Mutations in a minibinder against a bacterial GAF domain

An arginine on a helix of the target, a GAF domain-containing protein from Bacillaceae, marks one side of the site addressed by this 67-residue minibinder. All structures here are predicted, and every statement about binding is calculated from them without experimental measurement.

Target sequence: MNIDILTNLNLRTSSDFSAIAIVDPIHHQIRWRDAVGSINQRYKGMRKMYGSGIIGAVVRHGRLIVIDESVSDAEEKRLQSPIMLAENLYSAIATTIVVNQEAIGGLLVGSRSKRTYLSEDIEYVLEKAKELGLLIENENKSRN

Starting binder sequence: MSEQEELVEMLLRAGDDAGYSLALAMDGDPDEDLPDATPAERRLIELARTDPAEFERVLREWLRRIR

The predicted pose of the binder on its target:
Amino acid sequence: MNIDILTNLNLRTSSDFSAIAIVDPIHHQIRWRDAVGSINQRYKGMRKMYGSGIIGAVVRHGRLIVIDESVSDAEEKRLQSPIMLAENLYSAIATTIVVNQEAIGGLLVGSRSKRTYLSEDIEYVLEKAKELGLLIENENKSRN
Amino acid sequence: MSEQEELVEMLLRAGDDAGYSLALAMDGDPDEDLPDATPAERRLIELARTDPAEFERVLREWLRRIR
């Protein structure tokens, strides 16, 4: 289910990597949970301090972040984004995943090439972030 | 060979894992991450803590070399 959405994100935005990160407020961390197109499985071991990295930034600001060729300081922003370095991403879109008006995590989509994302790419990512929020909420209910 | 040159060569030999090793050093918790870190990753974690400017020079040189 989440993997299908991530696969479609890569196909529809012509991207190489997509992943879901989840906020752990108890440990003040953001952890990567699911990914499609990863180089290996090491993304699972990445634990971000709660305000750092690209997912921390979108959660903190409440606005999506695009790092691509349309941004004049894209390389500097890339260097400040550990997942982009780890997965060799040169372009990315990141946004929050929200459930019941609370940011529970983030969605990242990225390309291993230098490119510029289109408005329709961004809109698709935002739409899928909402869909993922609903799926994650339903998964939590089913565990009971 | 300088420490910078050694670390960059280690990262080049690590191939696809180099970015993950750098990411661990940038954003990890040394107390939590050191027990599981490779020897190369331990050197990077320590450098990032004790000499952030030199860590950045290593990162940027590695990026230049893989371009």

Binder helices 2 and 3 meet that arginine, Arg42, while helix 4 lies along target Glu75, Glu76 and Leu79. Each design is compared with the template, the best binder so far, and its mutations are discarded unless it becomes the new template. Mutated residues always belong to the binder, and their contact partners to the target.

The first design is M26V+L63F. Met26, in helix 2, rests against Pro82 and Leu85, and Leu63, in helix 4, against Leu79. After these mutations, the predicted affinity is lower. Phe63 also reaches Glu75 and Arg78, but Val26 loses Leu85, perhaps because it is too short.

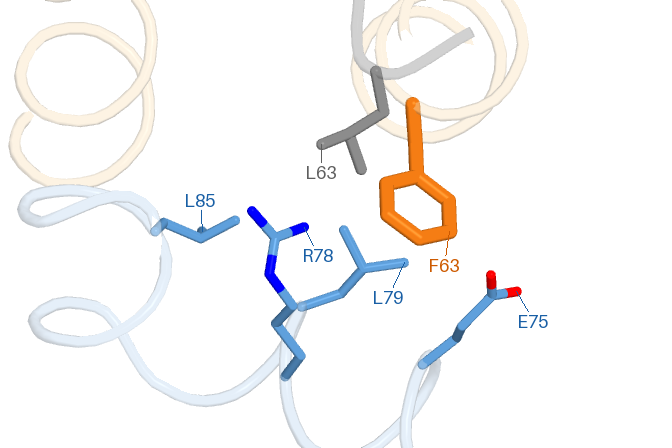
L63F beside target Glu75, Arg78 and Leu79, with the old side chain gray, the new one orange and the target blue. Each close-up shows one of several predicted models, with close polar atoms joined by dashes; a bond that most other predictions lack is treated as absent in the text.

In Y20L+L59I, Tyr20 of helix 2 starts against Asn40, Arg42, Tyr43, Met46 and Ala86, hydrogen-bonding to Glu87 and the Tyr43 backbone. Leu59 of helix 4 touches Leu79 and Leu85. The computed consequence is greatly weakened binding. No reliable complex emerges, possibly because leucine lacks both the ring and the hydroxyl of tyrosine.

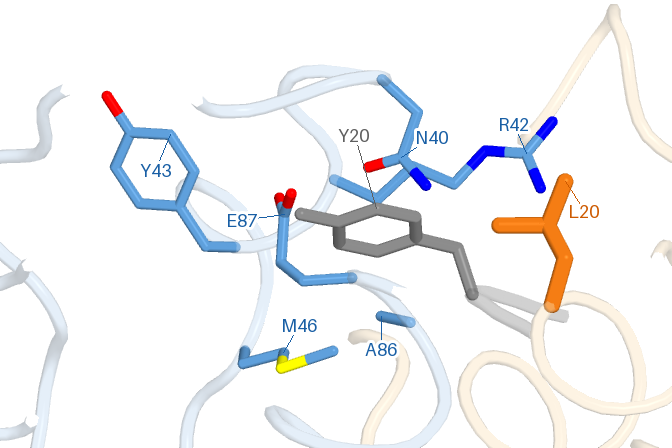
Y20L near target Asn40, Arg42, Tyr43 and Glu87.

Y20F+R67I removes the hydrogen-bonding hydroxyl of Tyr20 and the salt bridge from Arg67, the binder's last residue, to Glu75. The modelled grip loosens sharply. The binder's placement becomes uncertain, and either polar loss could be responsible.

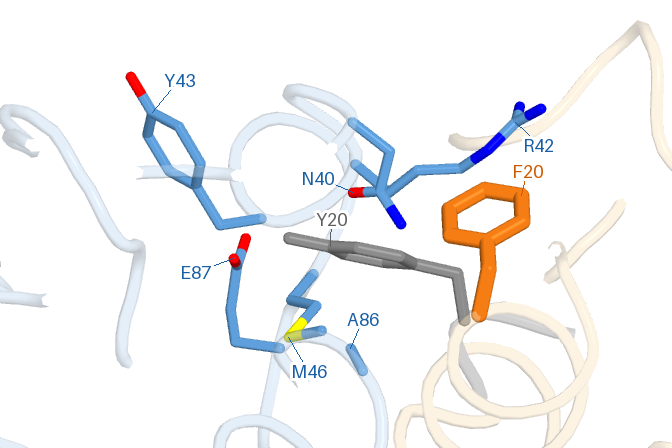
Y20F near target Arg42, Tyr43 and Glu87.

Q4R+Y20D+S21V replaces the same tyrosine, along with Gln4, which has no lasting contact, and Ser21, which grazes Arg42. After these mutations, the expected affinity is much lower. No dependable binding mode is found. Aspartate may be too short for this position, although the other mutations confound that reading.

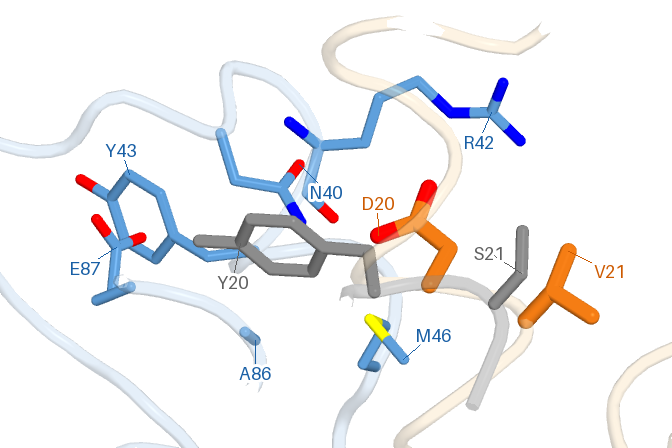
Y20D+S21V near target Asn40, Arg42 and Tyr43.

D27N+L34F alters Asp27, which lies in helix 2 against Lys48 and Pro82, and Leu34, a loop residue without stable contacts. Binding is predicted to be roughly preserved. Asn27 hydrogen-bonds to the Arg47 backbone, which may offset the lost contacts, and Phe34 stays unengaged. The template is unchanged.

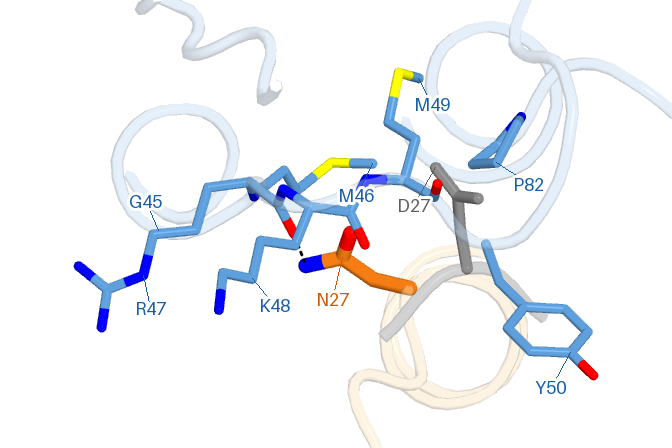
D27N with target Arg47, Lys48 and Pro82.

L59K+L63E puts charges in place of the helix 4 leucines, both of which touch Leu79, with Leu59 also reaching Leu85. The computed grip tightens, and this design becomes the template. Lys59 keeps contact with Leu79 and hydrogen-bonds to its backbone. Glu63 also touches Leu79 and forms a salt bridge with Arg78, despite lying against the like-charged Glu75. Long charged side chains may suit this patch by covering the leucine with their stems while their tips find polar partners.

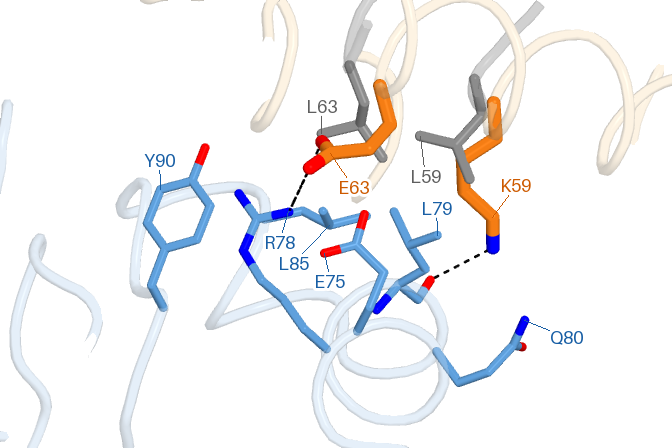
L59K+L63E around target Glu75, Arg78 and Leu79.

Y20E+R49H changes Tyr20, now touching Arg42, Met46 and Ala86, and Arg49 of helix 3, which has no persistent partner. After these mutations, the predicted affinity is higher, and both enter the template. Glu20 makes a salt bridge with Arg42, touches Asn40 and hydrogen-bonds to the backbone of Gln41, Arg42 and Tyr43. Binder Ala23 gains Tyr43 and Ala86, and binder Leu24 gains Arg42. Since His49 stays unengaged, the likelier cause is the glutamate, whose extra length over aspartate may bring its carboxylate within reach of these backbone amides.

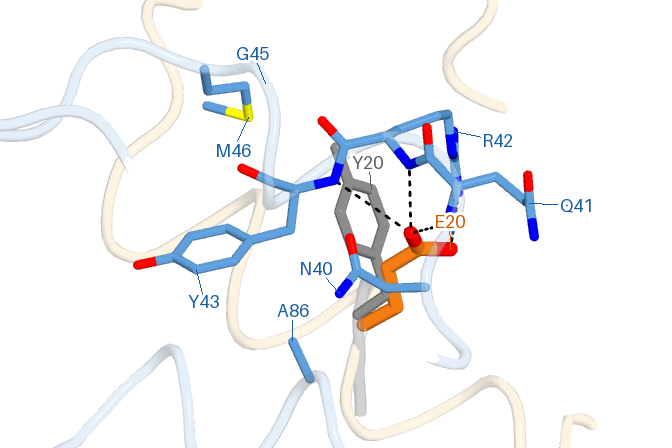
Y20E with target Asn40, Gln41, Arg42 and Tyr43.

In D27M+E63A, Asp27 starts hydrogen-bonded to Tyr43 and against Lys48 and Pro82, while Glu63 touches Glu75 and Leu79. The modelled consequence is largely preserved binding, so the template stands. Met27 lies against Met49, Tyr50 and Pro82, and Ala63 retains Leu79, but binder Ala23 and Leu24 lose Tyr43, and Leu24 also loses Arg42. Gains and losses may cancel.

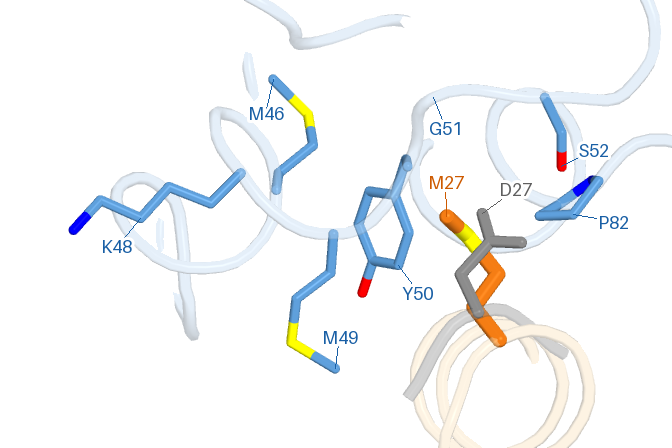
D27M with target Met49, Tyr50 and Pro82.

L24Q+D27N+A37P changes Leu24, a helix 2 residue against Arg42, Tyr43 and Met46, the Tyr43 partner Asp27, and Ala37, a loop residue skimming Arg42. The predicted grip loosens greatly, with no trustworthy complex. Asn27 is tolerated in an earlier design, so the polar Gln24 or rigid Pro37 may be responsible, though the template now differs.

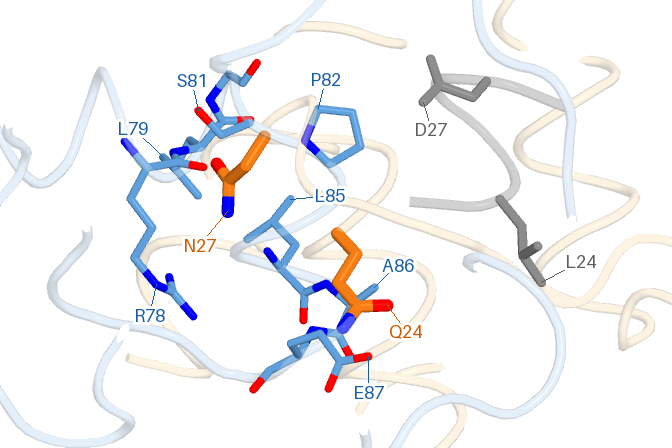
L24Q+D27N superimposed on the template's pose, with target Leu79, Pro82 and Leu85.

E56R+E63A+I66T lies entirely in helix 4, where Glu56 hydrogen-bonds to Gln80, Glu63 touches Glu75 and Leu79, and Ile66 brushes Tyr90. After these mutations, the computed affinity is higher, and this design becomes the template. Ala63 keeps Leu79, while Arg56 and Thr66 have no lasting partners, so new contacts do not explain the gain. Less negative charge near target Glu75 and Glu76 may help, although E63A brings no net gain when paired with D27M.

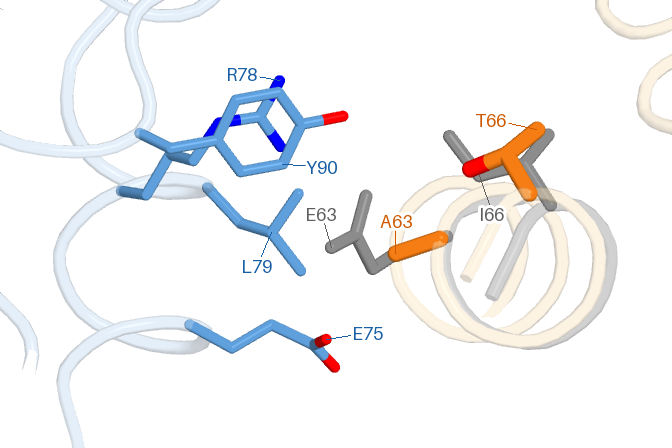
E63A+I66T near target Glu75, Leu79 and Tyr90.

S21W+M26N changes Ser21, at the fringe of Arg42, and Met26, now against Gln80 and Pro82. The expected consequence is much weaker binding. Trp21 finds no partner, and Asn26 keeps Pro82 and hydrogen-bonds to Ser52. Binder Glu20 loses its salt bridge and backbone hydrogen bond to Arg42, and binder Asp36 also lets go of that arginine, which probably outweighs the new bond.

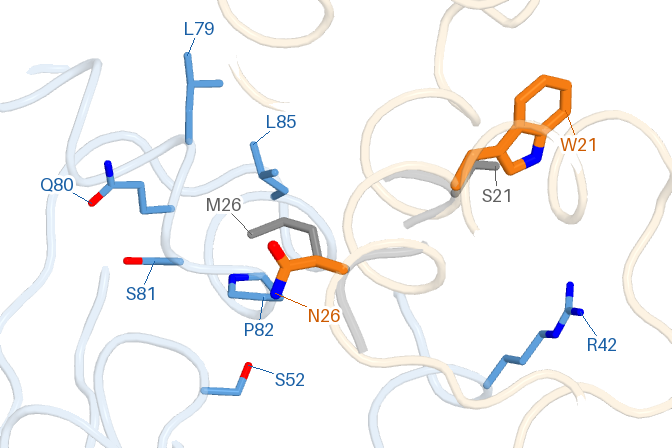
S21W+M26N with target Arg42, Ser52 and Pro82.

G19M+L24M+D27Q alters helix 2 at Gly19, which skirts Leu85 and Ala86, Leu24, against Arg42 and Met46, and Asp27, against Tyr43, Lys48 and Pro82. The modelled grip loosens sharply. No credible arrangement is found, and the longer side chains may crowd this face.

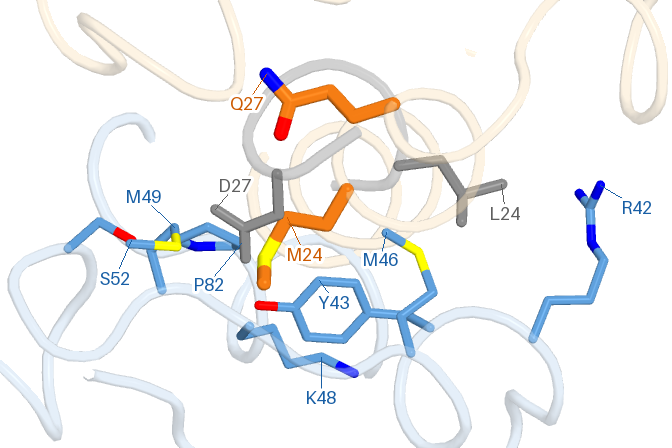
L24M+D27Q superimposed on the template's pose, with target Arg42, Tyr43, Met46 and Lys48.

G19A+A23Q enlarges Gly19, beside Leu85 and Ala86, and Ala23, which nestles among Tyr43, Pro82 and Ala86. After these mutations, the predicted affinity is far lower. The complex is poorly defined, suggesting little spare room at one or both positions.

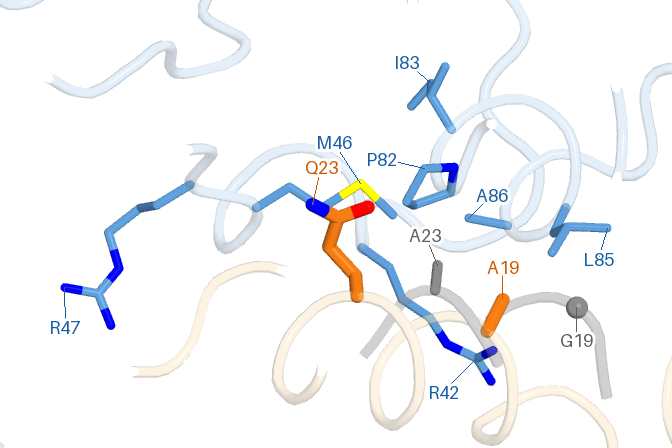
G19A+A23Q near target Pro82, Leu85 and Ala86.

M26E+K59R+A63L replaces Met26, against Gln80 and Pro82, Lys59, bonded to the Leu79 backbone, and Ala63, against Leu79. The computed consequence is severely weakened binding, without a reliable placement. Leucine at 63 is compatible with the starting complex, so a charge beside Pro82 or the loss of lysine seems the likelier cause.

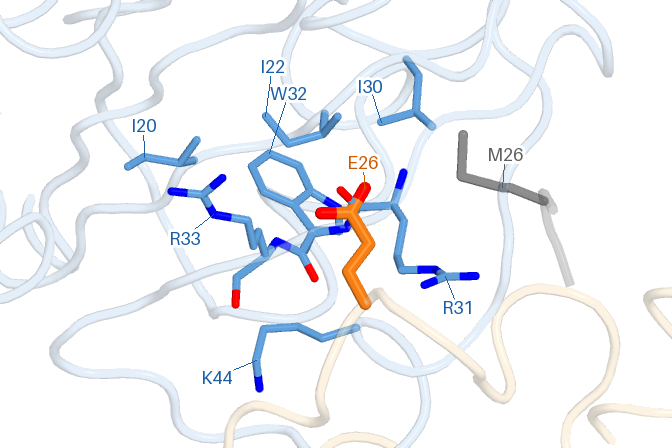
M26E superimposed on the template's pose, with target Ile30, Arg31, Trp32 and Arg33.

G19A+R60N changes the glycine beside Leu85 and Ala86 together with Arg60 of helix 4, which forms a salt bridge with Glu76. The expected grip loosens greatly. Ala19 touches Leu85, but Asn60 only grazes Leu79, and binder Glu20 loses its bond to the Arg42 backbone. The missing salt bridge or a nudge from the added methyl could each contribute.

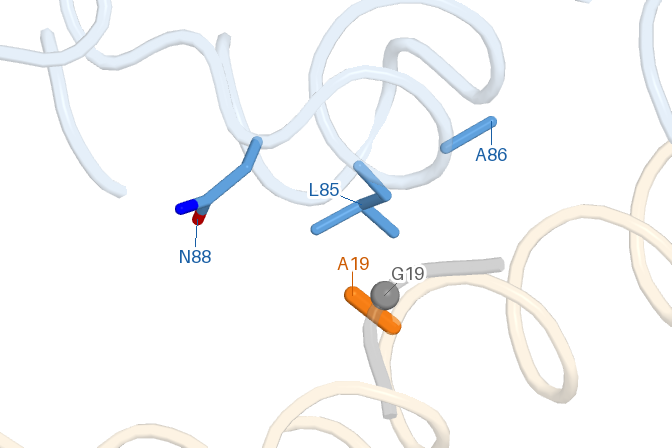
G19A with target Leu85, Ala86 and Asn88.

D27K+R60H replaces Asp27, against Tyr43, Lys48 and Pro82, and Arg60, the partner of Glu76. After these mutations, the modelled affinity is much lower. No convincing complex forms. Lys27 may repel target Lys48, and histidine is probably too short and weakly charged to replace the arginine.

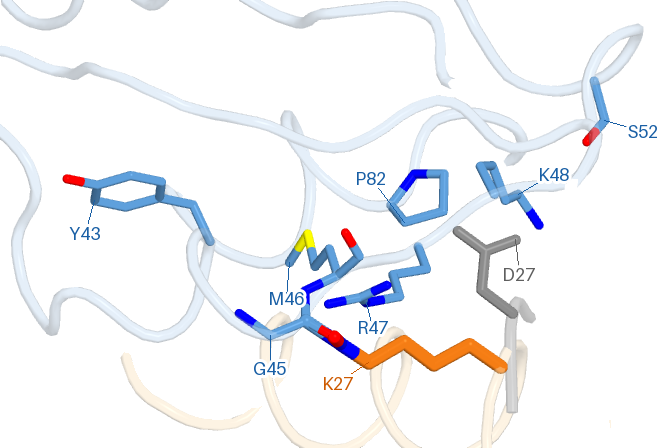
D27K near target Tyr43, Arg47 and Lys48.

E20M+M26Q changes Glu20, which pairs with Arg42 and bonds to the Gln41 and Arg42 backbone, and Met26, against Gln80 and Pro82. The predicted consequence is greatly weakened binding. Met20 touches Arg42, Met46 and Ala86 without polar bonds, Gln26 bonds to the Leu79 backbone, and binder Ala23 and Asp27 lose Tyr43. Nonpolar contact at 20 appears a poor substitute for the carboxylate, though Gln26 may share the blame.

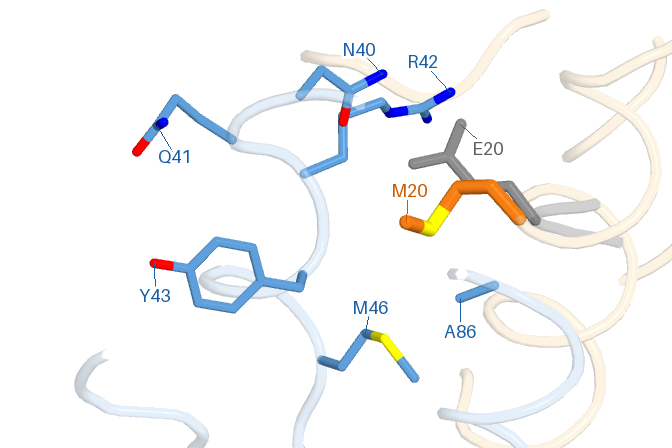
E20M with target Arg42, Met46 and Ala86.

The best design carries Y20E+R49H+E56R+L59K+L63A+I66T. Its modelled interface is confident, and it is predicted to bind far better than the starting binder.

Final binder sequence: MSEQEELVEMLLRAGDDAGESLALAMDGDPDEDLPDATPAERRLIELAHTDPAEFRRVKREWARRTR

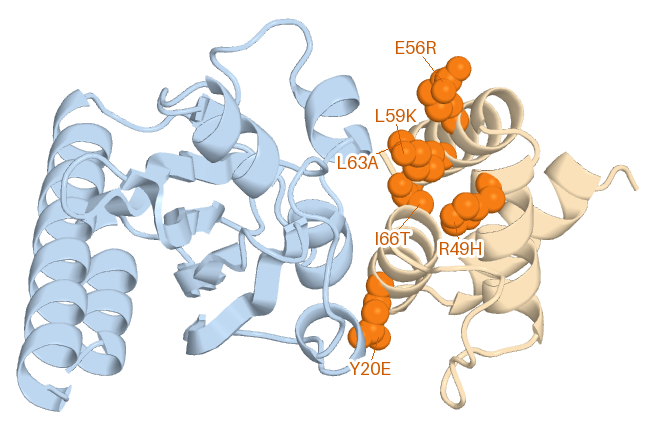
The final complex, with the target pale blue, the binder pale orange and side chains that differ from the start as orange spheres.

The predictions favor a binder that surrounds target Arg42, with glutamate at 20 engaging its charge and the nearby backbone, supported by binder Leu24, Glu41 and the backbone of Asp36. Along helix 2 they favor small residues at 19 and 23, methionine at 26 against target Pro82, and aspartate at 27 bonded to target Tyr43, although asparagine and methionine are tolerated there in some designs. Around target Leu79 they favor lysine at 59 for a backbone hydrogen bond, with binder Trp62 and Ala63 providing nonpolar contact, while arginines at 60 and 67 pair with target Glu76 and Glu75.

Designs with a nonpolar residue or aspartate at 20, added bulk at 19, 21 or 23, a replacement for Met26, lysine at 27, or the loss of Arg60 or Arg67 are all predicted to bind worse. These are the changes to avoid, with the caution that each is tested only alongside other mutations.